# Substitutions in a minibinder against a nematode PEX11 family protein

A tryptophan, surrounded by tyrosines and arginines, was the landmark of this largely helical site on a peroxisomal biogenesis factor 11 family-containing protein from Strongyloidoidea. A 75-residue minibinder met it with its second and third helices and the loop between them. All structures and binding effects here were computed, and none was measured.

Target sequence: MEKVTLPRIVRTLSTYTGRDKFVRSLYFTLILLADKVGGKTSEHIMILAKQLSAARMIFRQFNHFGMYKACLDTLKSMYEAKDKIDFSLGAGITGIYSVYGIVELIGWIGDSKLIAVDSAKYYKYCLYLWICALVTGIIRGIRQIIIKYLKRSNINEMREDIISTIGLTSDFIPAINSLTFPFLWSQSLPTKITARLSLIASIIGLYKVF

Starting binder: MSLEDMYEELEELEEELEELEEAGDDSDEAEARMKELREEIFALLTEIGVQMGEENKDPQGYSDKLRKALNGESD

Computed backbone of the complex, before any changes:
Amino acid sequence: MEKVTLPRIVRTLSTYTGRDKFVRSLYFTLILLADKVGGKTSEHIMILAKQLSAARMIFRQFNHFGMYKACLDTLKSMYEAKDKIDFSLGAGITGIYSVYGIVELIGWIGDSKLIAVDSAKYYKYCLYLWICALVTGIIRGIRQIIIKYLKRSNINEMREDIISTIGLTSDFIPAINSLTFPFLWSQSLPTKITARLSLIASIIGLYKVF
Amino acid sequence: MSLEDMYEELEELEEELEELEEAGDDSDEAEARMKELREEIFALLTEIGVQMGEENKDPQGYSDKLRKALNGESD
């Protein structure tokens, strides 16, 4: 593993993904701090956290062309895929996130009061799409771990699949908690648990680009 | 592996495939290598799509808005 140095930190933060995962990590750190201290200080911390969240949403709206190209490339790959099941899972994830992006854009424009739509409804659909993508990704990750274990593959590749699957699971648990209807543990987990899990997922995301 | 690393690997694989195609080598070995390269390229394109989605989309920012709507709160 490469050593933590100031040049490496600067390189990571110069990319969109590195900056995004750093801001996400900071956001959940602020959520945990706000939960711990309480009172008026907590309210001030939450104001900052909301600014970070709003910034992340705005910048996501500029990824649509990349997602469109990814969808086109995925469709071109369908005839040449060696592992048809892995391709189907990956194509599903890419497709779900492409639809997610469009639905989120509509919600965001409505939240900006530029059109008269119920933004909460669209954000709810984004949550459903995200949960579907997380489940699909966890299944894909577990399948790859099993395949590589049975074929005695490179330990480093299996380790990366395990870490990625942990990250997806760490997001899945809070995602279910955010559902507005009774399902599994929805609305049942305290903030310190959900924020810690989301922070773990954010740090894993940062690790993958660091 | 980062998206940047994936695009670099993709470029390398595409360059090797292009060289083999331009050479016009019809040997069984050349055809087998070209098939392997196409499989690797398409597997990598699948990973790029997944990674791009996972790195660039998540609803972290509006879980609070959904919770407030459920409780009848306004911002």

Each design added one binder substitution to the working design, meaning the best one so far.

## 1. Y62W

Binder loop residue Y62 lay against target M57, Y123 and C126 and hydrogen-bonded to Y100 and E104. With Y62W, the binder was predicted to hold about as tightly as the start, which remained the working design. Tryptophan kept the E104 bond and traded the Y100 bond for packing against Y100 and L127, apparently an even exchange.

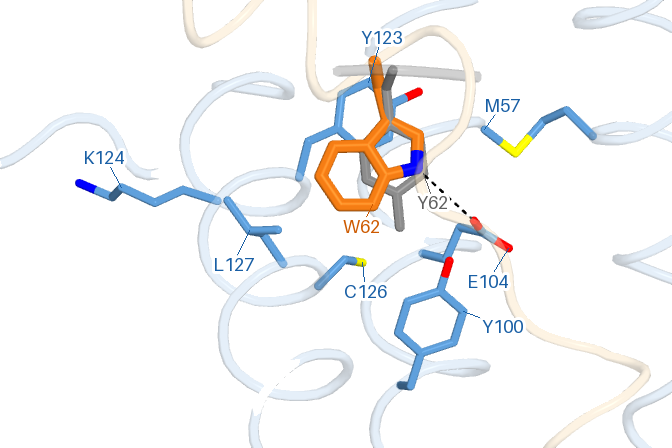
Y62W, with the old side chain gray, the new one orange, and target residues including M57, Y100 and E104 blue. These views use one predicted model apiece and draw its polar contacts as dashes; the description keeps to bonds found in a majority of the models.

## 2. Q60Y

In the same loop, Q60 touched target Y27 and F28 and hydrogen-bonded to R56. Predicted affinity went down with Q60Y, so it was dropped. Tyrosine kept F28, reached W130 and S198, and bonded to R24 and D171, but left Y27 and R56. The new partners may not have repaid that shift in this version of the loop.

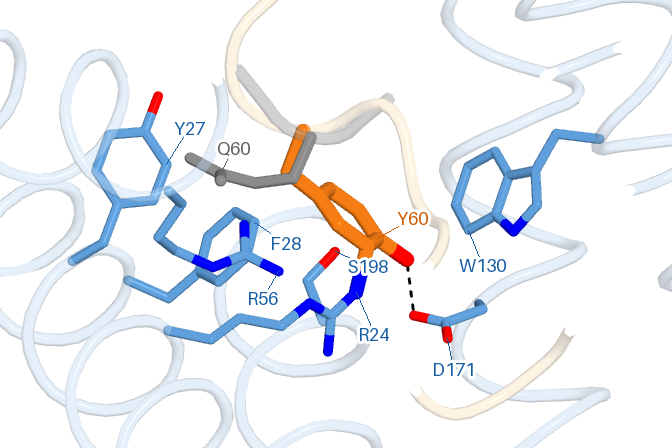
Q60Y among target R24, Y27, F28, R56 and W130.

## 3. D75N

The binder's last residue, D75, had no stable contact with the target. When D75N went in, the working design was matched in computed binding and stayed in place. Asparagine found no steady partner either, so the charge here probably mattered little.

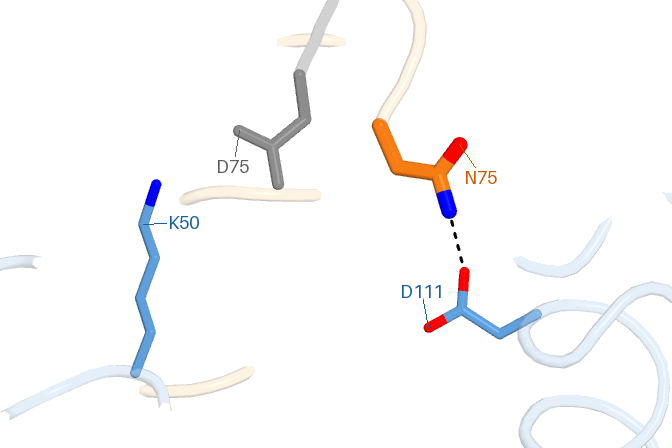
D75N with target K50 and D111.

## 4. Y62H

This substitution put a smaller ring in place of the loop tyrosine that bonded to target Y100 and E104. With Y62H included, predicted binding tracked the working design closely, and tyrosine stayed. Histidine lost the Y100 bond but kept the E104 bond and the packing against M57, Y123 and C126. All three rings shared those contacts, which suggested they were sufficient.

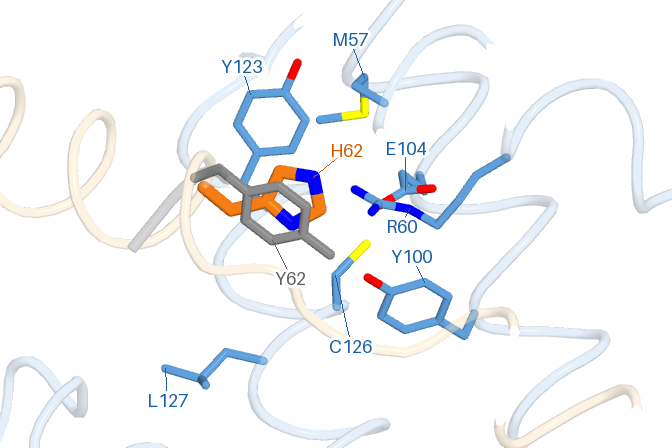
Y62H beside target M57, Y100, E104 and Y123.

## 5. S2K

Near the binder's N-terminus, S2 only grazed target K208. The modeled complex suggested that S2K left binding about the same, and it was not kept. Lysine brushed target K208 and V209, probably too lightly to matter, while binder L66 lost touch with target A120.

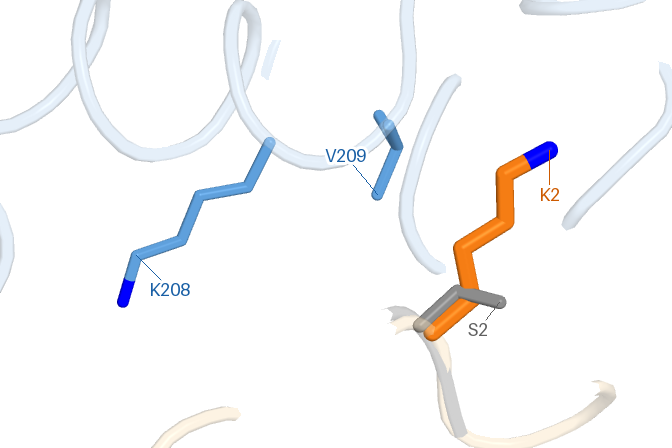
S2K near target K208 and V209.

## 6. G53A

G53, in the binder's second helix, made only glancing contact with target M67 and Y97. The binder bearing G53A was predicted to engage less tightly than the working design, so glycine stayed.

Alanine packed against target M67, T94 and Y97, but binder V50 lost its backbone hydrogen bond to T94, and binder P59 left target L127. A plausible reading was that even a methyl group nudged this closely seated helix out of position.

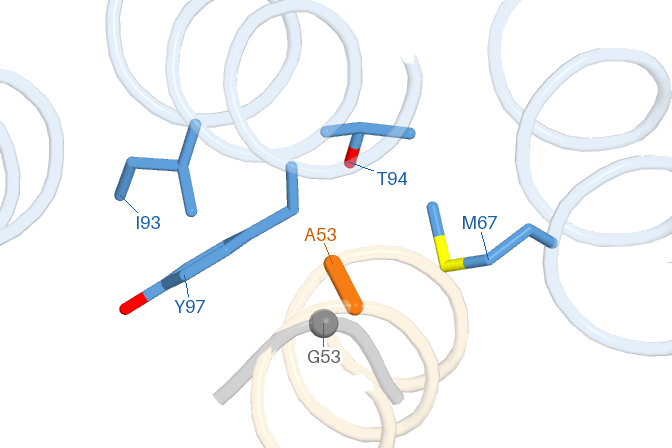
G53A facing target M67, I93, T94 and Y97.

## 7. F42A

Earlier in that helix, F42 rested against target S77 and E80. Computed affinity rose sharply with F42A, and this became the working design.

Alanine kept both contacts and added target A81, while binder R38 reached target E80. The binder loop shifted too: Q60 traded target Y27 and F28 for W130, and D58 lost a backbone bond to target R60. The bulky, nonpolar ring had probably fitted poorly against this polar patch, and trimming it may have let the helix settle.

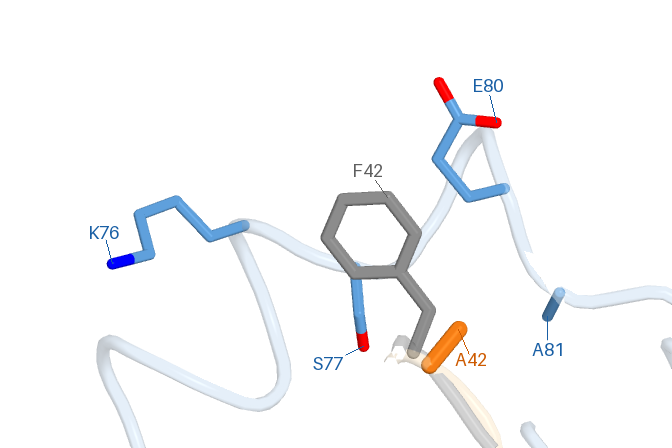
F42A beside target S77, E80 and A81.

## 8. Q51E

Q51, also in the second helix, skimmed target K208. Once Q51E was made, the result was expected to bind about as well as the working design, and it was set aside. Despite its complementary charge, glutamate remained at the edge of K208's reach and formed no salt bridge.

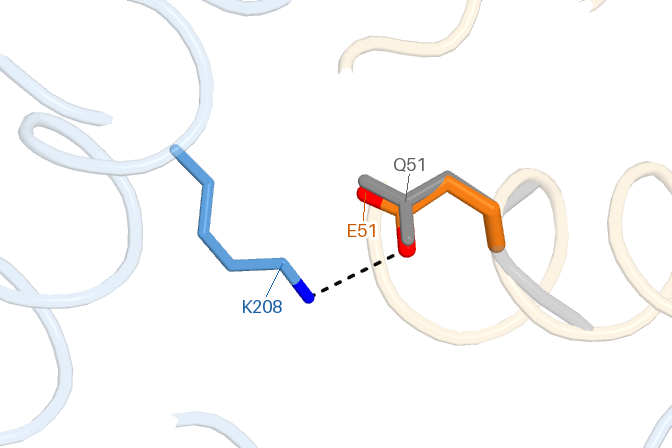
Q51E with target K208.

## 9. K57Y

At the start of the binder loop, K57 leaned on target Y97 and W130. With K57Y included, the binder was predicted to outbind the working design, and the substitution was carried forward alongside F42A.

Tyrosine nestled against target M67, Y97, Y100 and G101, and binder D58 gained a salt bridge and a backbone bond to target R60, although binder P59 and Q60 lost some packing. A flat ring likely suited this aromatic surface better than a flexible, charged chain.

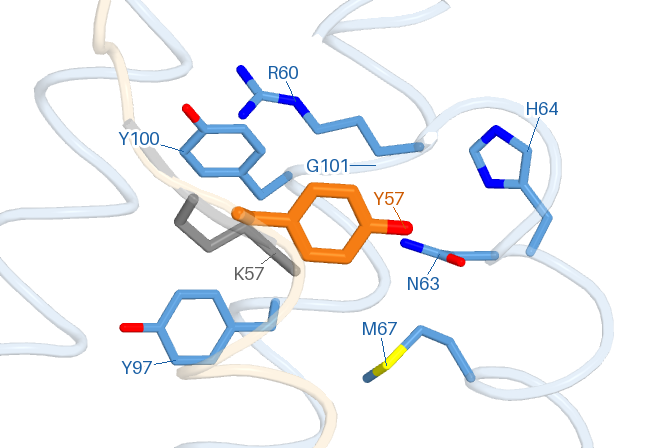
K57Y among target R60, M67, Y97, Y100 and G101.

## 10. Y57L

Leucine then replaced that tyrosine, which had spanned target M67, Y97, Y100 and G101. The modeled complex suggested that Y57L loosened binding, so tyrosine stayed. Leucine touched Y97, Y100 and W130, with a backbone bond to W130, but missed M67 and G101. Binder D58 also lost its salt bridge to target R60. Hydrophobicity alone seemed insufficient without the ring's shape and reach.

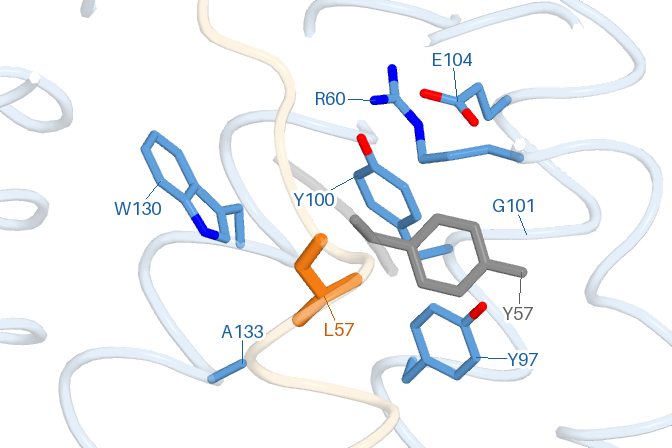
Y57L with target R60, Y97, Y100 and W130.

## 11. G61P

Binder loop residue G61 scarcely reached target Y27 and S53. The binder bearing G61P was predicted to engage more tightly, and proline joined F42A/K57Y in the working design.

Its ring packed against target S53, M57 and R60. Binder K65 gained contact with target A120, while binder Q60 gave up a backbone bond to S53. Proline may have both filled spare room and stiffened the loop in its bound shape.

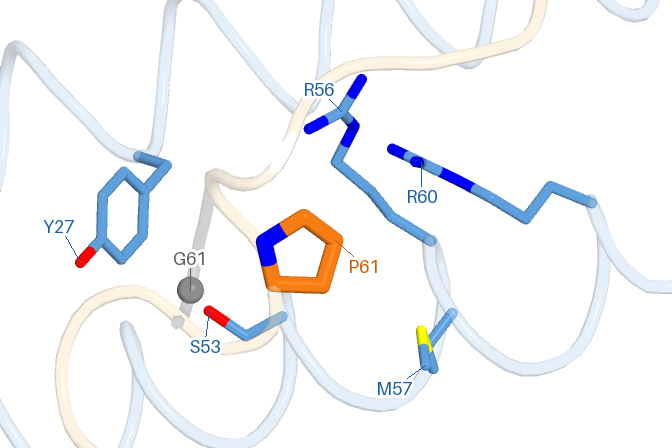
G61P against target S53, M57 and R60.

## 12. E39K

E39, in the second helix, lay against target K82. Predicted affinity stayed flat with the charge reversal E39K, which was not adopted. Lysine only brushed target E80 and K82, and binder N56 gained a backbone bond to target R60. The original contact probably contributed little.

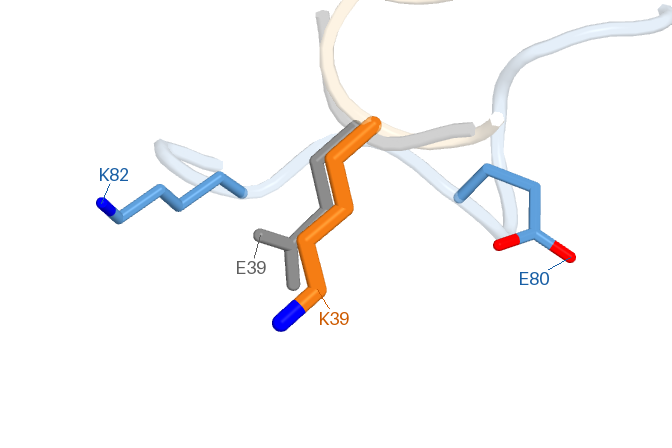
E39K near target E80 and K82.

## 13. T46F

Midway along the same helix, T46 sat against target G90. When T46F went in, computed binding matched the working design, which stood. Phenylalanine left G90 for T74, D86 and F87, and binder L45 reached target S77. There appeared to be room for a ring, but no reward for it.

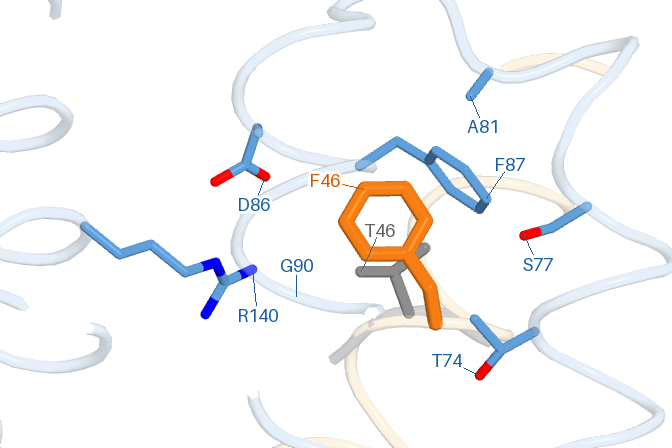
T46F among target T74, D86, F87 and G90.

## 14. L70S

In the binder's third helix, L70 touched target loop residues T180 and Q187. With L70S included, predicted binding stayed close to the working design, and leucine was retained. Serine kept only the T180 contact, suggesting that a large hydrophobic side chain was dispensable here.

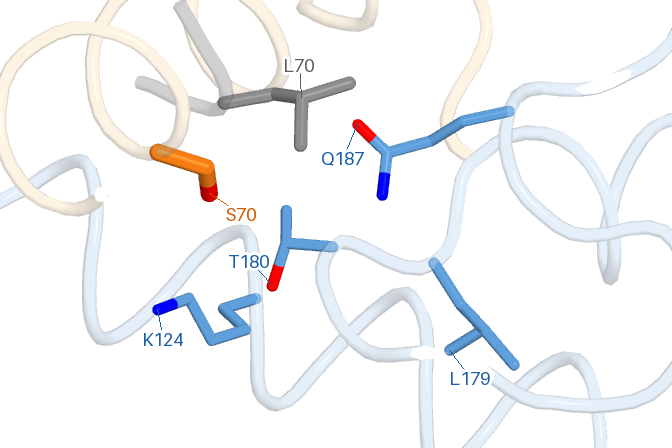
L70S beside target L179, T180 and Q187.

## 15. T46L

This design put leucine in place of the second-helix threonine resting on target G90. The modeled complex suggested no real change in binding with T46L, so threonine stayed. Leucine covered target D86, F87, G90 and A91. The contacts did not explain why the broader packing brought no gain.

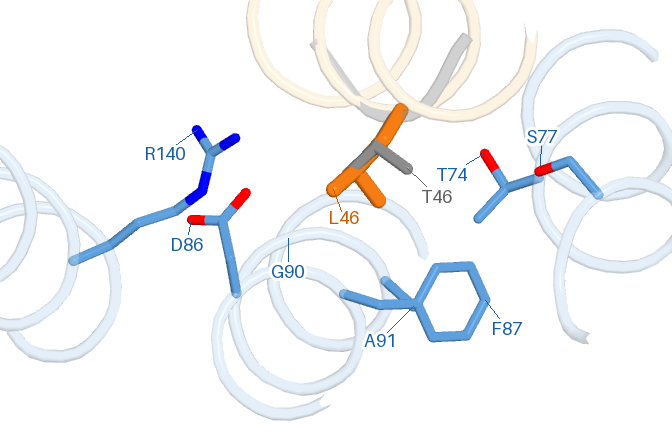
T46L with target D86, F87, G90 and A91.

## 16. Q60W

In the working design's loop, Q60 touched target Y27 and F28 and hydrogen-bonded to S53 and R56. The binder bearing Q60W was predicted to engage about as tightly, and glutamine was kept.

Tryptophan gave up those bonds and packed against target F28, W130, P174 and A175. Binder Y57 gained a backbone bond to W130, while binder D58 lost its salt bridge to target R24. Both aromatic substitutions here lost the R56 bond, so that loss alone could not explain Q60Y's poorer showing. They were also made in different working designs.

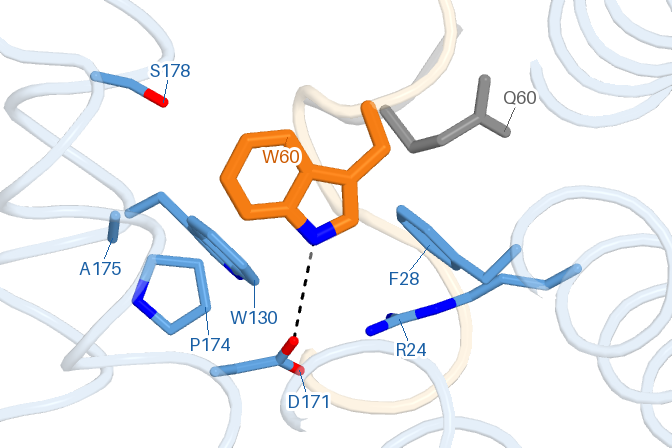
Q60W among target F28, W130, P174 and A175.

## The best design and what the target wanted

The best design was F42A/K57Y/G61P, predicted to bind far better than the start, with a confidently modeled interface.

Final binder: MSLEDMYEELEELEEELEELEEAGDDSDEAEARMKELREEIAALLTEIGVQMGEENYDPQPYSDKLRKALNGESD

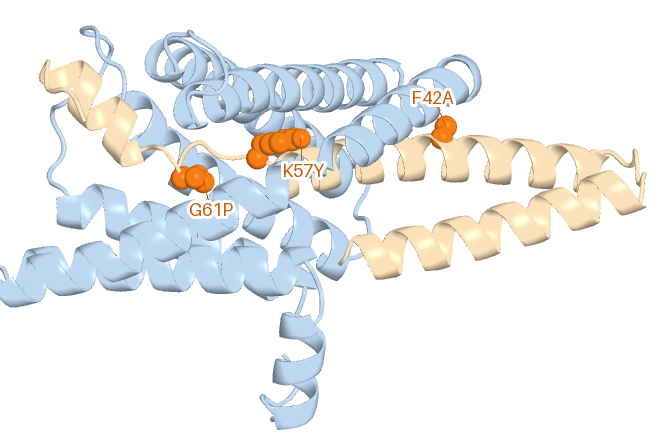
The whole final complex, with the target pale blue, the binder pale orange and the F42A/K57Y/G61P side chains as orange spheres.

The binder loop carried much of the modeled interface. The predictions favored tyrosine at 57 against target M67, Y97 and Y100, and proline at 61 against target S53, M57 and R60. Position 62 accepted each ring tried, all of which bonded to target E104, and neither aromatic improved on glutamine at 60. Binder D58 paired with target R24, R56 and R60, while binder E47 and K65 paired with target R140 and D111, respectively. Those three binder residues were never varied, so their value was only inferred.

Along the second helix, the predictions favored small residues at two spots: alanine at 42, facing target S77 and E80, and glycine at 53, near the backbone bonds to target T94. The substitutions tried at binder positions 2, 39, 46, 51, 70 and 75 made little predicted difference. The choices to avoid were phenylalanine at 42, even a methyl group at 53, lysine or leucine at 57, glycine at 61 and, at least in the starting loop, tyrosine at 60.